Designing a minibinder against ClpS

The site on ClpS, the ATP-dependent Clp protease adapter protein, mixes oily helical surfaces with charged side chains and an acidic loop. A binder must cover the nonpolar parts while giving the polar groups it buries a substitute for water.

Target sequence: MTEHGFADVADPVVAPAKEKQKKRENKKQPRYNVILWDDDDHSYDYVIGMMRKLFGHTIDRGFVIARQVDSQGKAICLTTTMEHAELKRDQIHAFGKDRHIDRCKGSMKATIEPAPGE

Starting binder, 66 residues: RLKLDPEGAEQTPESRKEFEKLMDELFKEFKKLRKKGLSDKEYEKEAEKILKKFFKEFKESIKKNQ

In silico complex, binder last:
């Protein structure tokens, strides 16, 4: 009868299950779009500056995004993993008001949505 | 709609048309700049000059029409 020592190997079931689950989620995570929405209280310069600071976009890419927001009502800032997209959405929401527009009361609005395809 | 010039006077359909015209020219300048094979750092410095010129030209354009 062998009961010695084997019961002391704790936690391998929990640890391997978590590692497998996390690797699976990373392997199959869908891509998410970070969407910036139009409004009347922020300027082109505000959007370009925000795209440079939060996303590291070049000036011309930031301008393309600003033009799309202005002309089409919204634009995709970045396509990335879900957790990264949530962080970027939250960073946009925390970026603050356009200091050059007196009636501006806060940040622009952003959302995330699944990107089509893989 | 985004504000074209937060310090400027009222934005009109005419000023929006002028902004769009200047934007088309601005993107042509960015395309020319991309063809020069500059480093990322050099590109961004030159692009900042082009952007500043763009906003200055727009601001001067709306003052002239007031």

All structures and binding changes here are computed, not measured in the lab. Every mutation is in the binder, and each design is built from and compared with the current lead, initially the starting sequence.

Design 1. For p.Leu4Val with p.Ala47Tyr, in which direction does predicted binding move? Result: Sharply downward. Loop residue Val4 still touches target Tyr44. On helix 2, Tyr47 adds hydrogen bonds to the backbone of target Ile59 and Asp60, but binder Glu44 loses its own bond to that Ile59 backbone. The large ring may crowd a spot where alanine fits.

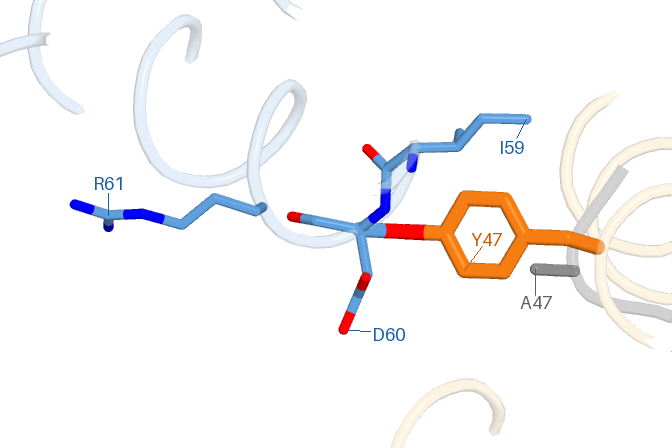
p.Ala47Tyr beside target Ile59, Asp60 and Arg61, with the old side chain gray, the new one orange and target residues blue. Here and below, any dashes link polar atoms that lie close in one sampled model; the description keeps to bonds found in a majority of the models.

Design 2. Are p.Tyr43Arg, p.Glu44His and p.Leu51Ile predicted to help or hurt? Result: They hurt badly. All lie on helix 2. Arg43 drops tyrosine's hydrogen bond to target Asp60, and Ile51 no longer reaches target Ile48. His44 touches target Ile59 but lacks glutamate's bond to its backbone and the salt bridge to target Arg52.

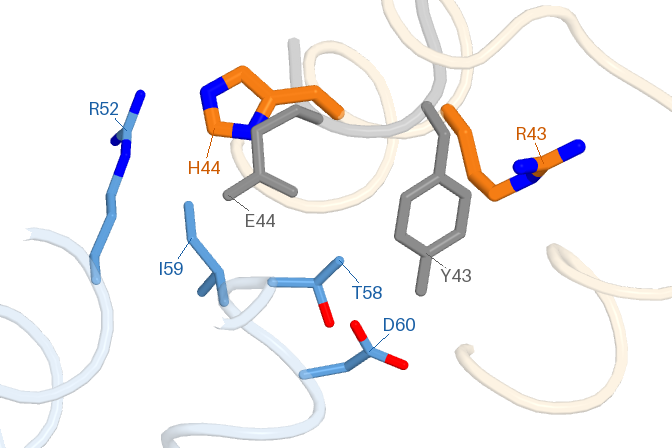
p.Glu44His and p.Tyr43Arg with target Arg52, Thr58, Ile59 and Asp60.

Design 3. Are p.Arg1Asn, p.Met23Ile and p.Glu48Asp likely to make the binder stickier in the model? Result: No, likely unchanged, and the lead stays. Asn1 trades a salt bridge with target Asp70 for a hydrogen bond and keeps the backbone bonds to target Asp38, Asp39 and Asp40, which need no particular side chain. Ile23 and Asp48 preserve their predecessors' contacts.

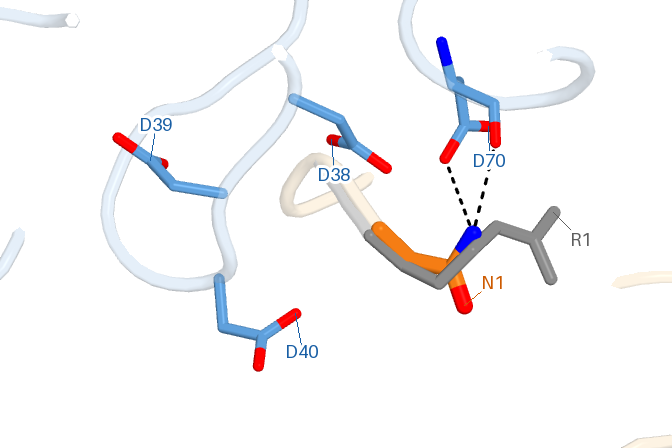
p.Arg1Asn with target Asp38, Asp39, Asp40 and Asp70.

Design 4. Do p.Pro6Val, p.Glu20Tyr and p.Met23Tyr strengthen predicted binding? Result: No, it gets weaker. Val6 lets go of target His100. On helix 1, Tyr20 gains a hydrogen bond to target Asp70 but gives up the salt bridge to target Arg67. Tyr23 keeps methionine's partners, while binder Phe27 loses target Phe63, perhaps through crowding.

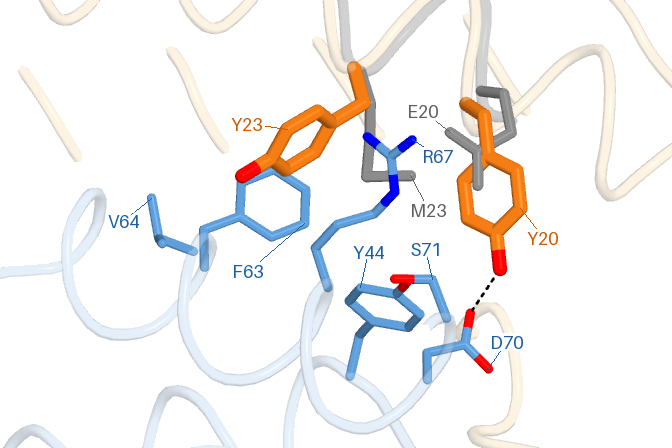
p.Met23Tyr and p.Glu20Tyr near target Phe63, Arg67 and Asp70.

Design 5. Good or bad for predicted binding: p.Met23Phe with p.Phe27Met? Result: Bad. Phe23 lies against target Phe63 and Arg67, as methionine does. One helical turn along, Met27 only grazes target Val64, where phenylalanine covers both it and Phe63. Moving the ring apparently fails to make up for that lost cover.

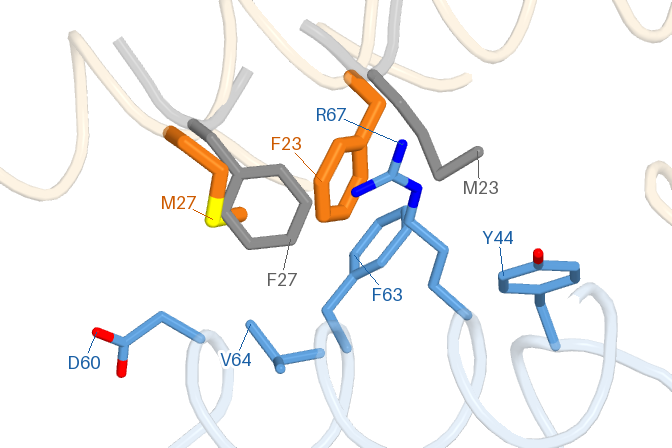
p.Met23Phe and p.Phe27Met near target Phe63, Val64 and Arg67.

Design 6. Which way does predicted binding move with p.Leu4Met, p.Glu44Ala and p.Phe55Trp? Result: Downward. Met4 hardly reaches target Tyr44. Ala44, short and uncharged, forfeits the salt bridge to target Arg52 and the bond to target Ile59's backbone. Trp55 adds a hydrogen bond to target Asp45, seemingly too little compensation.

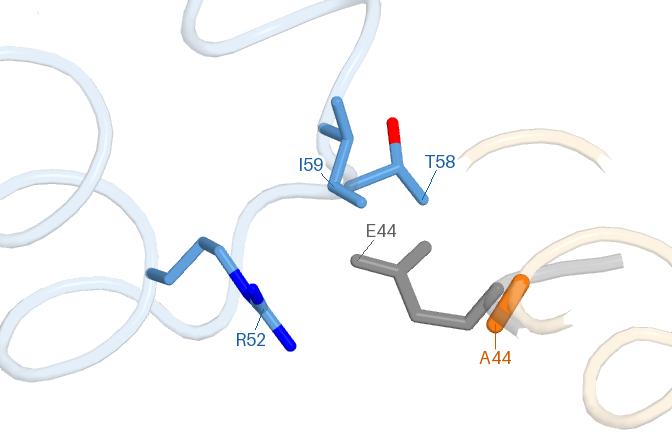
p.Glu44Ala with target Arg52, Thr58 and Ile59.

Design 7. In the prediction, do p.Leu2Ala, p.Phe19Tyr and p.Leu51Phe help or hurt? Result: They hurt greatly. The binder cannot be placed reliably, so its new contacts are unknown. In the lead, Leu2 nestles among target Tyr44, Val47, Ala66, Val69 and Asp70, a pocket alanine would probably leave underfilled. Positions 19 and 51 both meet target Phe63 in the lead, and enlarging them could also contribute.

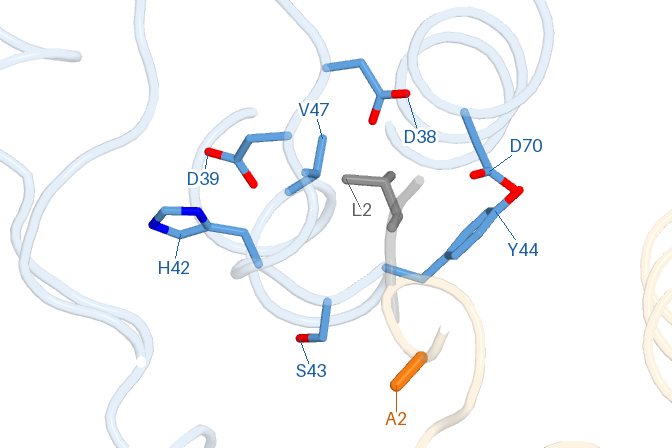
p.Leu2Ala, overlaid on the earlier design's pose, near target Tyr44, Val47 and Asp70.

Design 8. Are p.Phe19Met and p.Phe55Leu expected to make the binder stickier? Result: No, likely less sticky. Both original rings, one from each helix, rest on target Tyr44, and Phe19 also meets target Phe63. The replacements merely brush target Asp70 and Asp45, respectively. Hydrophobicity without the right shape seems insufficient here.

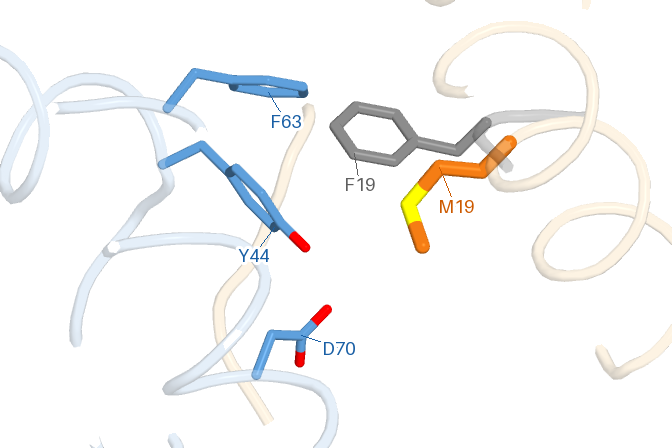
p.Phe19Met with target Tyr44, Phe63 and Asp70.

Design 9. Do p.Arg16Lys and p.Phe55His strengthen modelled binding? Result: No, it stays about the same, and neither is kept. Lys16, on helix 1, loses arginine's salt bridge to target Asp70. His55 exchanges packing on target Tyr44 for a hydrogen bond to target Asp45. Either the lost contacts matter little or the new bond offsets them.

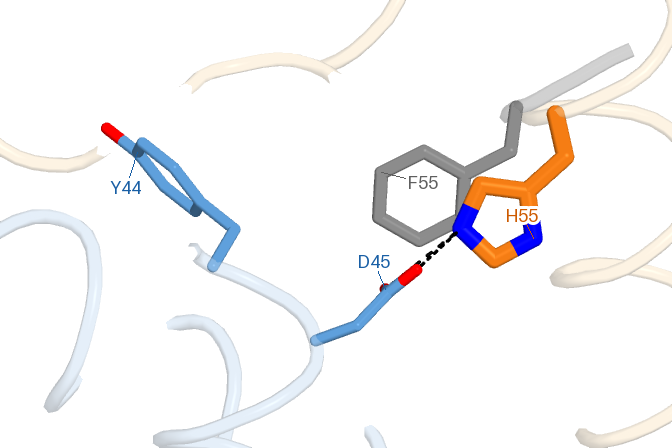
p.Phe55His beside target Tyr44 and Asp45.

Design 10. Good or bad for computed binding: p.Met23Gly with p.Tyr43Phe? Result: Good, and this becomes the current lead. Gly23 has only faint contact with target Phe63 and Arg67, while binder Phe27 now reaches Arg67. Phe43 rests against target Asp60 without tyrosine's hydrogen bond. Removing bulk might let the helices settle better, but the contacts do not clearly explain the gain or say which mutation provides it.

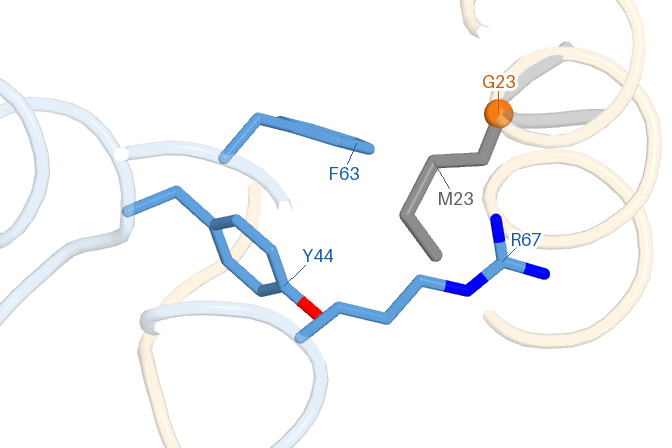
p.Met23Gly with target Tyr44, Phe63 and Arg67.

Design 11. In which direction do p.Gly23Met, p.Glu44Met and p.Phe54Val shift predicted binding? Result: Steeply downward. Met23 regains its earlier packing. Met44 touches target Arg52, Thr58 and Ile59, but cannot reproduce glutamate's salt bridge or hydrogen bond. Val54, on helix 2, falls short of target Phe63. Both a polar anchor and an aromatic contact are gone, and either may matter.

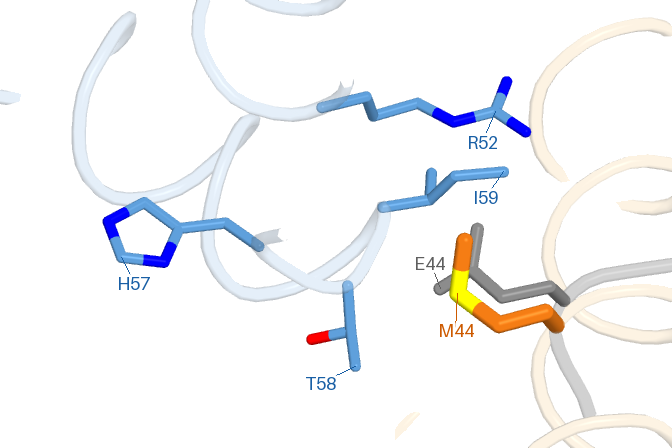
p.Glu44Met with target Arg52, Thr58 and Ile59.

Design 12. Are p.Leu2Trp and p.Lys3Arg expected to help or hurt? Result: They hurt severely. Trp2 spreads to target His42, Ser43 and Met108, but its neighbors lose backbone bonds: Arg1 to target Asp38 and Asp39, and position 3 to target His42 and Tyr44. Arg3 also keeps a positive charge near target Arg103. The bulky indole plausibly pushes the binder's N-terminal loop out of register.

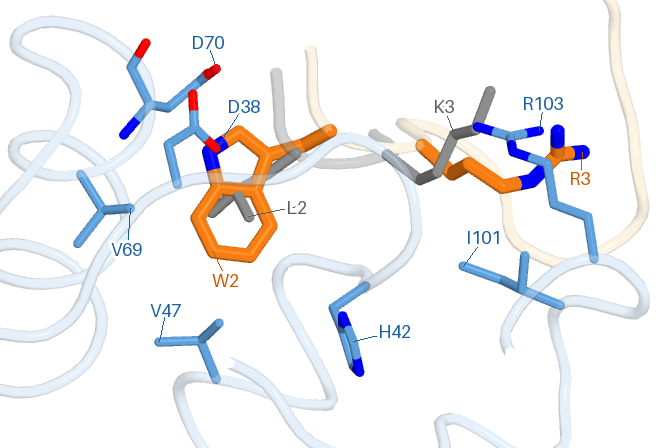
p.Leu2Trp and p.Lys3Arg near target Asp38, His42, Val47 and Arg103.

Design 13. Are p.Pro6Gln, p.Phe19Leu and p.Gly23Ile likely to make the modelled binder stickier? Result: No, likely far less sticky. Gln6 replaces proline's packing on target Ser43, His100 and Ile101 with hydrogen bonds to the backbone of target His100 and Asp102. Ile23 reaches target Tyr44, but binder Leu19 and Leu4 are out of touch with it. Losing the aromatic ring or proline's rigidity could be responsible.

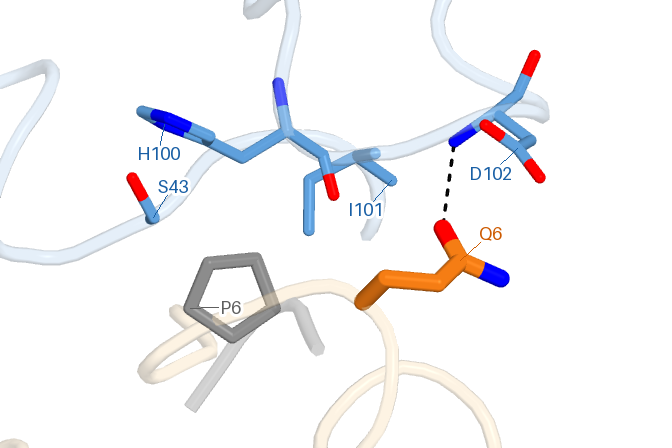
p.Pro6Gln with target Ser43, His100, Ile101 and Asp102.

Design 14. Do p.Leu2Met, p.Leu4Tyr and p.Phe43Ile strengthen predicted binding? Result: No, it weakens. Met2 occupies leucine's pocket but loses a backbone bond to target Asp38, and binder Arg1 loses one to target Asp39. Tyr4 still meets target Tyr44, whereas Ile43 leaves target Asp60. Similar packing may conceal a less well seated loop.

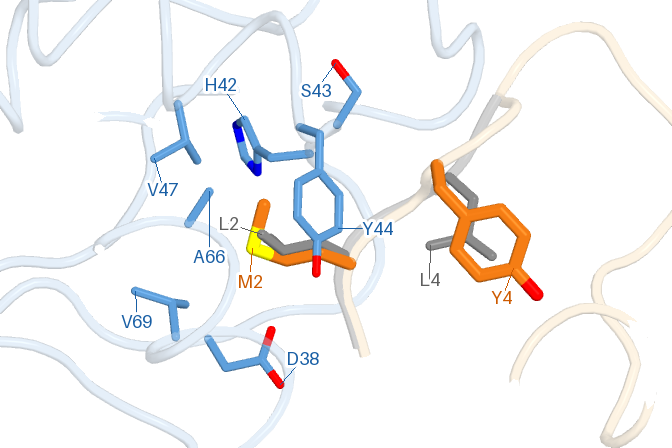
p.Leu2Met and p.Leu4Tyr near target Asp38, Tyr44, Val47 and Val69.

Design 15. Good or bad for predicted binding: p.Arg16Tyr with p.Phe27His? Result: Bad. Tyr16 only skims target Asp70, with no salt bridge. His27 retains target Phe63, Val64 and Arg67 and adds a hydrogen bond to the arginine. Since design 9 tolerates losing that salt bridge, the cost may lie in placing a polar ring on an oily patch.

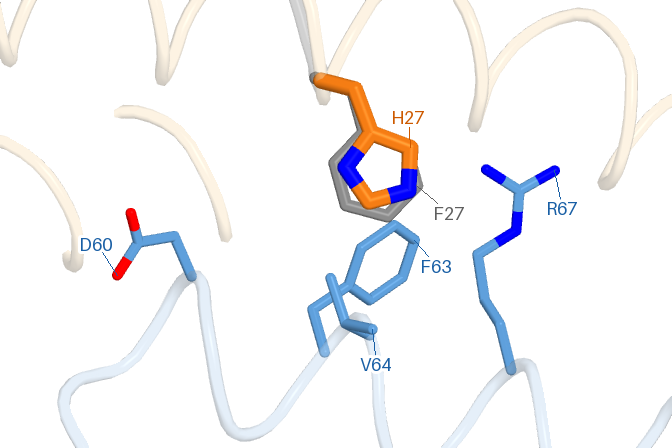
p.Phe27His with target Phe63, Val64 and Arg67.

Design 16. Which way does computed binding move with p.Lys3Ile, p.Phe27Leu and p.Leu33Ala? Result: Upward, and all three enter the new lead. Ile3 keeps lysine's backbone bonds and packing, adds contact with target Asp40 and Asp41, and removes the positive charge near target Arg103. Leu27 touches only target Phe63, and position 33 has no steady contact before or after. Relief of repulsion is an appealing explanation, though no design isolates it.

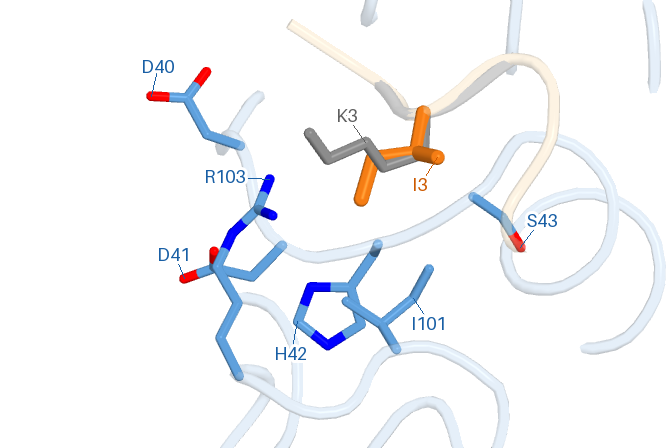
p.Lys3Ile with target Asp40, Asp41, His42, Ser43, Ile101 and Arg103.

Design 17. Are p.Ile3Ser, p.Arg16Asn and p.Phe54Val predicted to help or hurt? Result: They hurt substantially. Ser3 preserves the backbone bonds but packs against target Ser43 alone. Asn16 loses target Asp70, and Val54 again misses target Phe63. Serine is uncharged too, so position 3 may need nonpolar bulk as well, although the other losses could account for the drop.

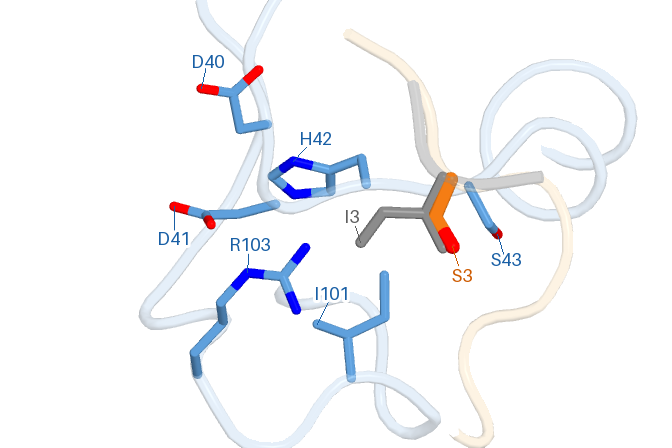
p.Ile3Ser with target Asp40, Asp41, His42, Ser43, Ile101 and Arg103.

Design 16 is the best overall, with a confidently modelled interface and predicted binding far better than the start. It carries p.Lys3Ile, p.Met23Gly, p.Phe27Leu, p.Leu33Ala and p.Tyr43Phe.

Final sequence: RLILDPEGAEQTPESRKEFEKLGDELLKEFKKARKKGLSDKEFEKEAEKILKKFFKEFKESIKKNQ

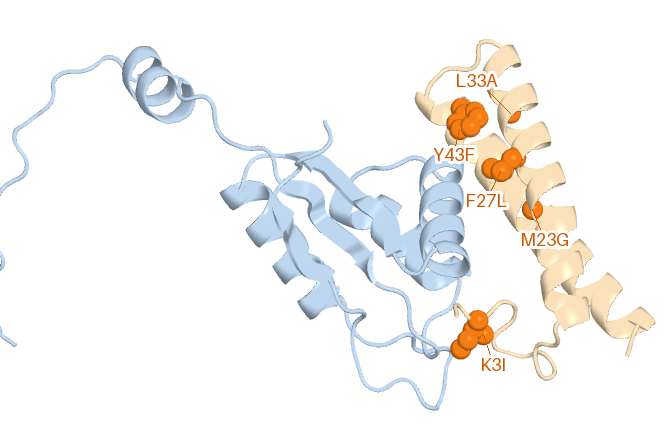
The final complex, with the target pale blue, the binder pale orange and side chains that differ from the start as orange spheres.

What does ClpS want from a binder? Because mutations come in groups, each preference is an inference. The predictions favor an N-terminal loop whose backbone bonds to target Asp38 through Asp40, His42 and Tyr44. Along that binder loop, they favor leucine at position 2 for the nonpolar pocket, an uncharged hydrophobic residue such as isoleucine at 3, leucine at 4 and proline at 6.

On the binder's helices, they favor Phe19 against target Tyr44, Leu27 and Phe54 against target Phe63, and Phe43 against target Asp60. Binder Glu44 appears to anchor target Arg52 and the Ile59 backbone, with Ala47 and Leu51 packing on Ile59. Glycine suits position 23 in the best design, while positions 1, 16, 48 and 55 accept some substitutions.

The predictions argue against resizing binder Leu2, adding large rings at 23 or 47, removing the rings at 19 or 54, replacing Glu44, and putting positive charge near target Arg103. A new hydrogen bond is no guarantee of better predicted binding, especially when existing contacts are lost along the way.